The starting design is a nanobody against pig triokinase/FMN cyclase (TKFC). It lies across a largely helical surface, touching it with framework residues as well as its CDR loops.

Target sequence: KQMVRVLERVCTTLLGLEDQLNALDRAAGDGDCGTTHSRAARAIQGWLKESPPPASPAQLLSKLSLLLLEKMGGSSGALYGLFLTAAAQPLKAKTDLAAWSAAMDAGLEAMQKYGKAAPGDRTMLDSLWAAGQELQAWKSPGANLLPVLTKALLENAEAAAEATKNMEAGAGRASYISSARLDQPDPGAVAAAAILRAILE

Starting nanobody: QLQLVESGGGLVQPGGSLRLSCEASGFTFSDYAMGWYRQAPGKQRELVATIYDQGATIYADSVKGRFTISRDNAKNTVYLQMNSLRPEDTAIYYCAANGIDWGSVLDYWGKGTPVTVSS

Folding the sequences together gives this model.
């Protein structure tokens, strides 16, 4: 029940950002980042109408991975799919904060290894990496410190998303725009930070 | 100029096996996650399996343990080994490339190869 509320909040957030993310994407891409994330949000909403989500976090992340690979598509779908599949593994036995830190680490490692992404490449990884570093630093806080961790994690992710405005557009690409700093944040990094905020609010 | 060409489909009895191949041309194969999707009559297209460069794989629950995706970057080819086939696996199977390269990324799709599993 509470997980349905979180997922609906994520979906509402992404649908509300569609135009903003598309506008950011036009600076260095196709202008479809918002449309792609809205497609993911609608797929999740449709899934929730047909089935209750799994109670197990590991099963939930595995199902979301398949759903995004199937319905979202594009590089974003491939990267989210990779992240979520890897993140699900540490959550099979335990779901405490250390397990969630391990899940974040596993997802980030998979994106870097198999997704050919690195911090500083102006991608969604930049926001997720910053969140993961904060979570790792706090790995075993007492329960009364979770609000402080949550605030620090979100601030780091959002700052990292903003900082992507100073980065060149990704590796392996020789577009006319890539020779100049874009002066706007990466839409994928903005979306990832917004997703984290929707989850943790 | 960009092409994905599937082959290997056909008619097979339940419990049998088929190996699908998809040969890619016109793009840098190692920059793409490669996948197999399928569409049965009257149903939406669904994911079967995805393989990333350097070998990470993701499978739909319905095919885990029965299907194996693999890739040969030297031949620009992705394969789907389908074992223990069931009538529910009857569909047109499509190869797809999902770019992980930065910048403008387009999904590419093949024309499909039909697979029929029937007694």
């Amino acid at each position: 029940k509470q997980m349905v509320r979180v997922l609906e909040r994520v979906c509402t957030t992404l649908l509300g950002l569609e135009d903003q993310l598309n506008a950011l994407d036009r600076a260095a891409g196709d202008g479809d980042c918002g449309t792609t994330h809205s497609r993911a949000a609608r797929a999740i909403q449709g899934w929730l109408k047909e089935s209750p989500p799994p109670a197990s976090p590991a099963q939930l992340l595995s199902k979301l991975s398949l759903l995004l690979l199937e319905k979202m598509g594009g590089s974003s779908g491939a990267l989210y799919g990779l992240f979520l599949t890897a993140a699900a593994q540490p959550l099979k036995a335990k779901t405490d904060l250390a397990a969630w830190s391990a899940a974040m680490d596993a997802g980030l490692e998979a994106m870097q290894k198999y997704g050919k992404a690195a911090p500083g490449d102006r991608t969604m990884l930049d926001s997720l990496w910053a969140a993961g570093q904060e979570l790792q630093a706090w790995k075993s806080p007492g329960a009364n410190l979770l609000p402080v961790l949550t605030k620090a994690l979100l601030e780091n992710a959002e700052a990292a998303a903003e900082a992507t405005k100073n980065m060149e557009a990704g590796a392996g690409r020789a577009s006319y725009i890539s020779s100049a700093r874009l002066d706007q944040p990466d839409p994928g990094a903005v979306a990832a930070a917004a997703i984290l905020r929707a989850i943790l609010e | 100029q960009l092409q994905l060409v599937e082959s290997g489909g056909g008619l097979v009895q339940p419990g049998g096996s088929l190996r699908l191949s998809c040969e890619a041309s016109g793009f840098t194969f190692s920059d793409y996650a490669m996948g197999w999707y399928r569409q049965a009559p009257g149903k939406q297209r669904e994911l079967v399996a995805t393989i990333y460069d350097q070998g990470a794989t993701i499978y739909a629950d319905s095919v885990k343990g029965r299907f194996t995706i693999s890739r040969d970057n030297a031949k620009n080819t992705v394969y789907l080994q389908m074992n223990s086939l069931r009538p529910e696996d009857t569909a047109i199977y499509y190869c797809a490339a999902n770019g992980i390269d930065w910048g403008s990324v387009l999904d590419y799709w093949g024309k499909g190869t039909p697979v029929t599993v029937s007694s």

Numbering is sequential along each chain, not by an antibody scheme. The binder's framework residues Y37, Q44 and L47 meet target L69, E70 and K71. In CDR2, Y52 rests on target A78 and L82, I58 on L69 and T85, and Q54 and A56 on Y114, while D53 forms a salt bridge with K116. CDR3 reaches toward the neighbouring target loops. All structures and binding effects described here come from computation, and none has been measured.

## Trial 1: I58T

I58T is predicted to weaken binding greatly. Isoleucine lies against target L69 and T85, whereas the threonine variant cannot be placed reliably. A smaller, polar side chain probably suits this nonpolar contact poorly. The start remains the running best.

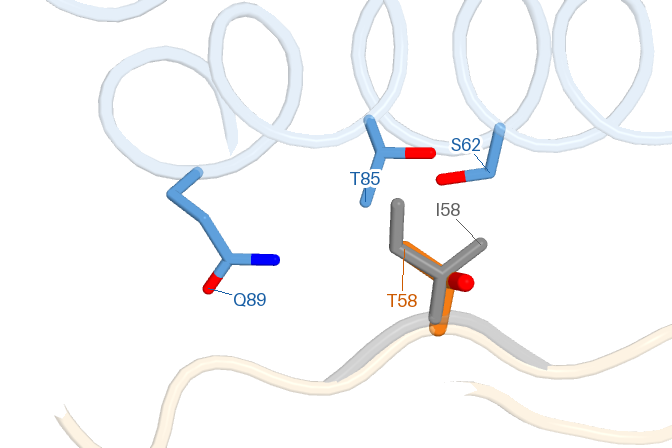
I58T near target S62, T85 and Q89, with the old binder overlaid on the new pose (old side chain gray, new orange, target blue). Each close-up shows one of several predicted models, with close polar atoms joined by dashes; the description keeps to bonds found in a majority of the models.

## Trial 2: A56H

With A56H, predicted binding is essentially unchanged. Histidine keeps alanine's contact with target Y114 and adds L82, while CDR3 exchanges some contacts for others. The extra reach brings no net benefit, so alanine stays.

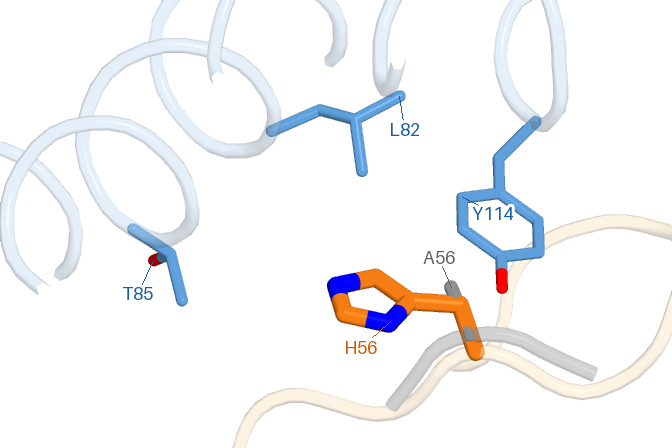
A56H with target L82, T85 and Y114.

## Trial 3: A56Y

A56Y gives a large predicted gain and becomes the running best. Where alanine touches only target Y114, tyrosine spans L82, T85 and Y114, and binder Q54 gains a hydrogen bond to the target K113 backbone. The larger ring plausibly covers this patch better than the more polar histidine, which misses T85.

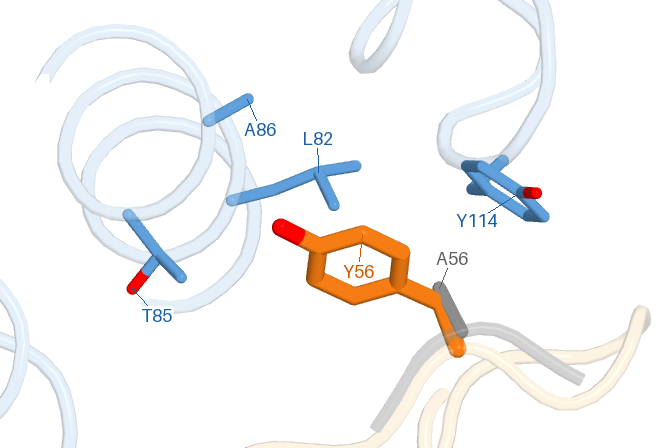
A56Y with target L82, T85, A86 and Y114.

## Trial 4: Y56F/I100N

Y56F/I100N scores about level with the running best and is not kept. Phenylalanine retains tyrosine's packing partners, suggesting that the ring matters more than the hydroxyl. Binder position 100 goes from grazing target Y114, G115 and K116 to grazing S75. The pose also shifts and CDR3 adds contacts, so opposing effects could be cancelling.

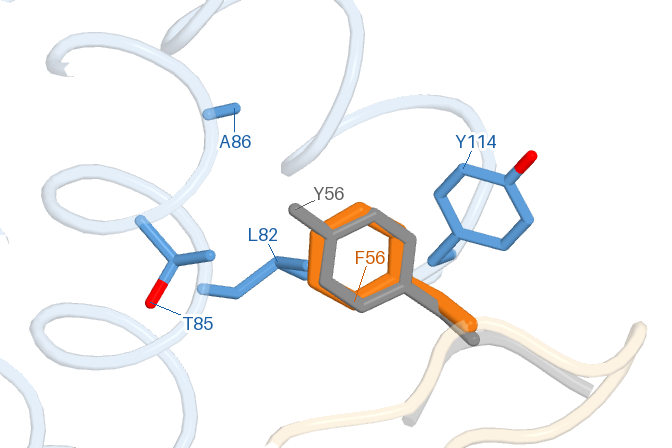
Y56F with target L82, T85, A86 and Y114.

## Trial 5: I58F

Predicted affinity is far lower with I58F, and isoleucine stays. Its fit against target L69 and T85 gives way to an uncertain pose. Together with the threonine result, this suggests that the site selects for shape as well as hydrophobicity, and a rigid ring may be too bulky.

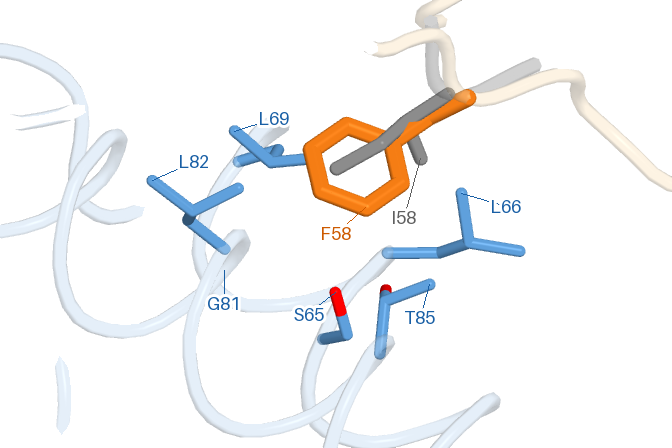
I58F with target S65, L66, L69, G81, L82 and T85.

## Trial 6: Q54W/N98V

Q54W/N98V brings a large predicted loss and is dropped. In the running best, Q54 and N98 hydrogen-bond to the backbones of target K113 and G74, respectively. Both become hydrophobic residues, but with no trustworthy structure for the variant, the loss cannot be traced to either.

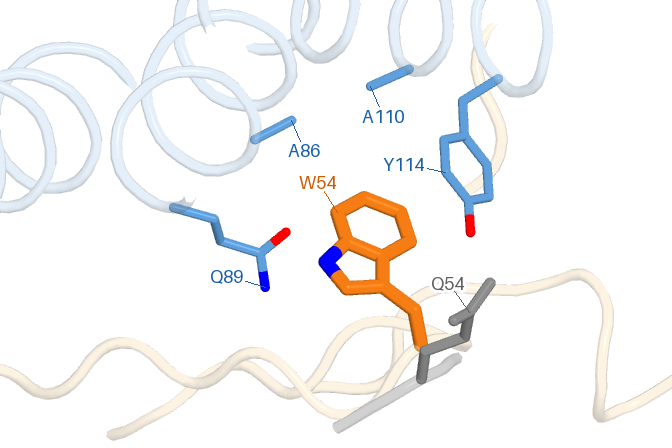
Q54W near target A86, Q89, A110 and Y114, with the old binder overlaid on the new pose.

## Trial 7: T50V/N98T

T50V/N98T is predicted to strengthen binding, and both mutations carry forward. Binder position 50 only brushes target L69 before and after. T98 stays against target G74 but lacks asparagine's hydrogen bond, so that bond appears dispensable. These contacts do not explain the gain.

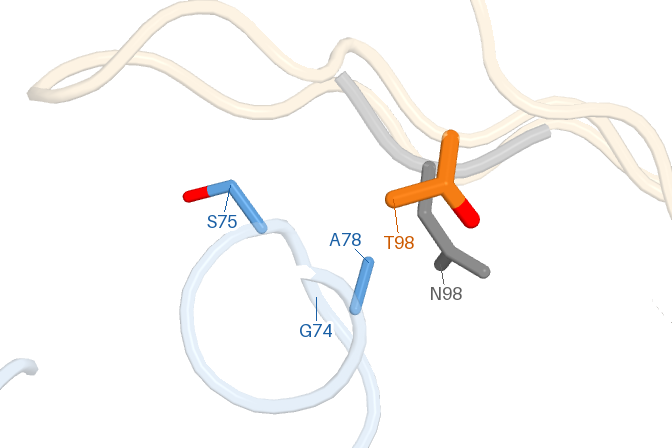
N98T with target G74, S75 and A78.

## Trial 8: Y52V/Q54Y/S104Q

Y52V/Q54Y/S104Q scores far below the running best and is discarded. Beforehand, binder Y52 packs against target A78 and L82 and hydrogen-bonds to the A78 backbone, while Q54 bonds to target K113 and S104 to R173. Afterward, no dependable pose emerges. Valine lacks tyrosine's reach and hydroxyl, a plausible cost, though this is also another loss involving an aromatic residue at 54.

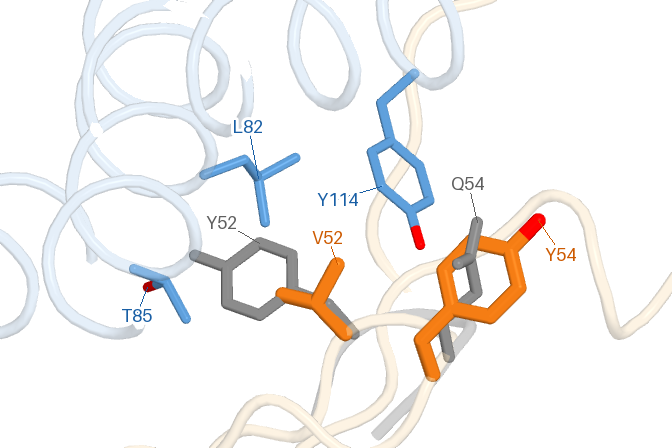
Y52V/Q54Y near target L82, T85 and Y114, with the old binder overlaid on the new pose.

## Trial 9: Q54E/W102Q/V105S

Predicted binding is improved by Q54E/W102Q/V105S, the new running best. E54 keeps contact with target Y114 but loses the K113 bond. Q102 gives up tryptophan's packing against target L79, T123 and M124 and merely skims G172 and R173. S105 trades valine's contact with target G74 for a hydrogen bond to D32.

Elsewhere, binder L47 and V50 gain packing, and binder E46 no longer sits close to the similarly charged target E70. Polar side chains may suit the charged target loops, but no mutation can take the credit alone.

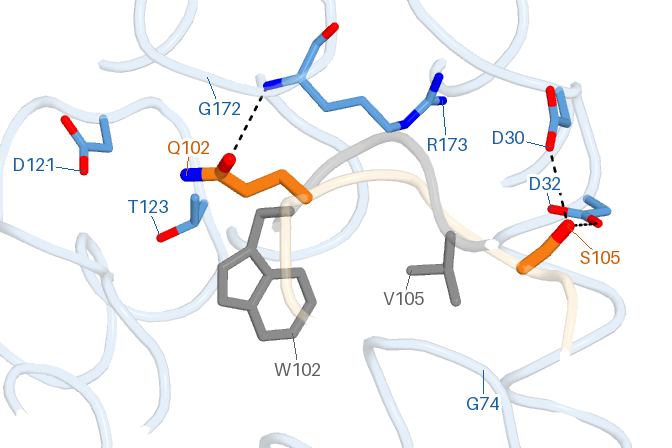
W102Q/V105S with target D30, D32, G74, D121, T123, G172 and R173.

## Trial 10: I58M/I100Y

I58M/I100Y sharply reduces predicted binding and is not kept. M58 retains target L69 and T85 and adds G81. Y100 leaves target L79, keeps G115, and gains K116 and a bond to the Y114 backbone. However, the recent L47 and V50 packing disappears, as does a bond from binder Y56 to the target A86 backbone. The longer side chains may gain their contacts by unsettling their neighbours.

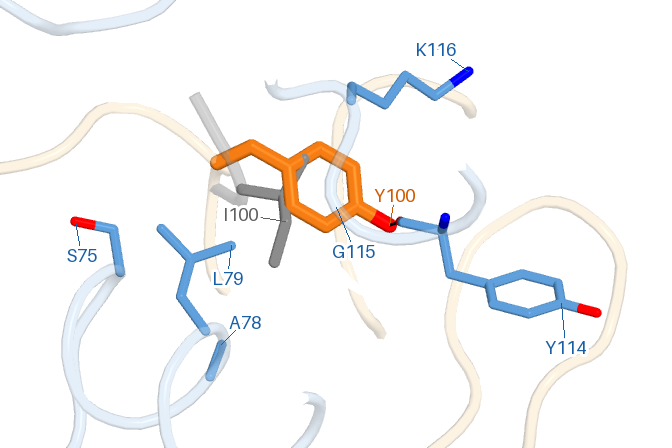
I100Y with target S75, A78, L79, Y114, G115 and K116.

## Trial 11: I58V/I100M

I58V/I100M leaves predicted affinity about the same, so the running best stands. V58 preserves the contacts with target L69 and T85, and M100 adds target A78 to L79 and G115. Valine resembles threonine in size, which hints that polarity contributes to the I58T loss, although the surrounding sequence differs.

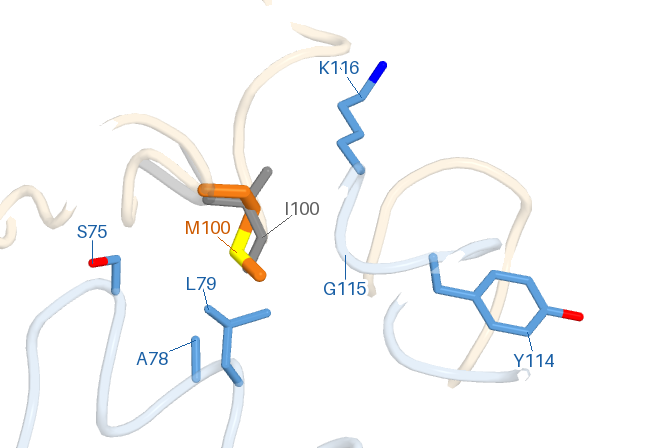
I100M with target S75, A78, L79, Y114, G115 and K116.

## Trial 12: I100L/D101Y

I100L/D101Y yields a slight predicted gain and carries forward. L100 gives up isoleucine's packing against target L79 and G115. D101 has no stable partner, whereas Y101 lies against target A174 and Y176. Both new residues hydrogen-bond through their backbones to target R173, and binder Q102 gains bonds to the R122 and G170 backbones. Exchanging one set of contacts for another may be why the benefit is small.

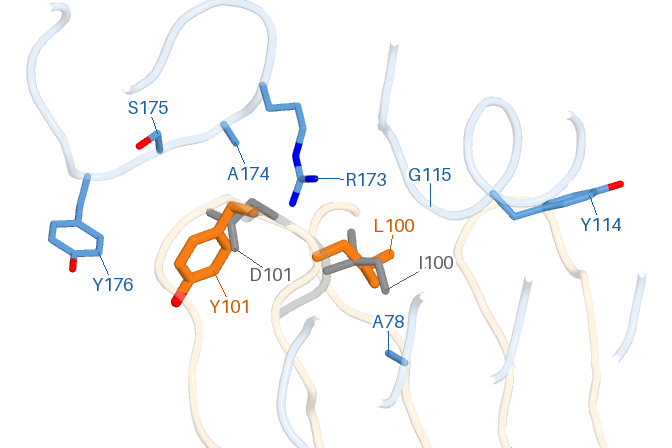
I100L/D101Y with target A78, Y114, G115, R173, A174, S175 and Y176.

## Trial 13: S105K

S105K makes no appreciable difference to predicted binding, and serine stays. Serine hydrogen-bonds to target D30 and D32. Lysine might be expected to pair with these acids, yet it finds no lasting contact. The serine bonds may contribute little, or new contacts elsewhere, including those with target K116, may compensate.

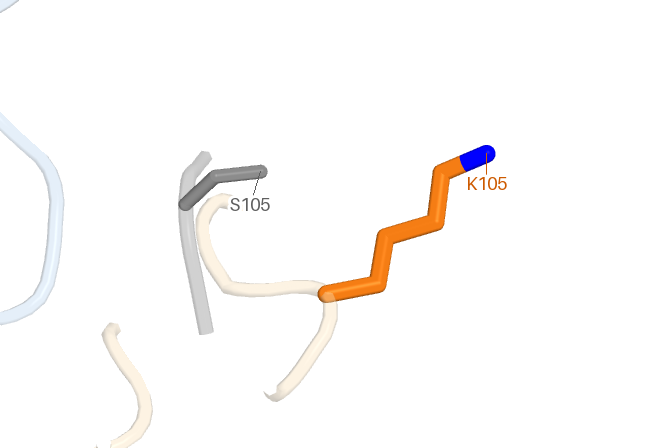
S105K, with the old binder overlaid on the new pose and no target residue near enough to draw.

## Trial 14: D107N

D107N scores on a par with the running best and is not adopted. Asparagine loses aspartate's contact with target G73 but still hydrogen-bonds to the G74 backbone, so the negative charge seems unnecessary.

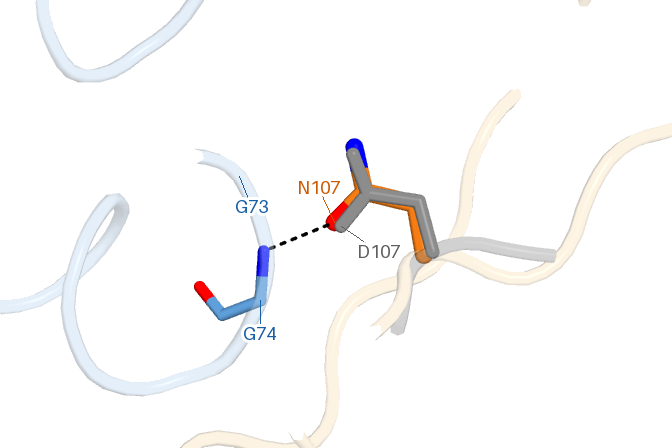
D107N with target G73 and G74.

## The overall best design

The best design comes from trial 12 and carries T50V/Q54E/A56Y/N98T/I100L/D101Y/W102Q/V105S. Its predicted affinity is far higher than the start's, and its interface is modelled with confidence.

Final nanobody: QLQLVESGGGLVQPGGSLRLSCEASGFTFSDYAMGWYRQAPGKQRELVAVIYDEGYTIYADSVKGRFTISRDNAKNTVYLQMNSLRPEDTAIYYCAATGLYQGSSLDYWGKGTPVTVSS

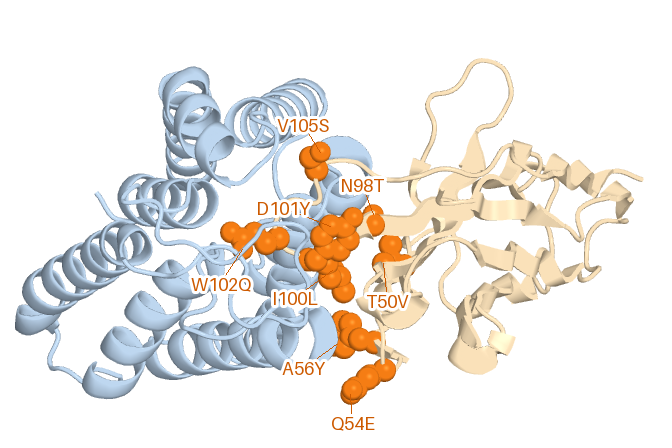
The final complex, with the target pale blue, the binder pale orange and side chains that differ from the start as orange spheres.

The predictions favor a close, hydrophobic fit between CDR2 and the target helices. Binder position 56 does best with a tyrosine-like ring spanning target L82, T85 and Y114. Position 58 prefers a compact, branched, nonpolar residue against L69 and T85: isoleucine, or probably valine. Binder Y52, the D53 salt bridge and the framework contacts persist in the final interface, though none is tested alone.

In CDR3, the predictions lean toward polar residues at 102 and 105 and, slightly, toward L100 with Y101 beside the target's R173 loop, all on evidence from combined mutations. Positions 105 and 107 tolerate a change of charge.

The clearest things to avoid are polar or aromatic side chains at 58. Aromatics at 54, valine at 52 and M58 paired with Y100 are also suspect, although their predicted losses come only in combinations.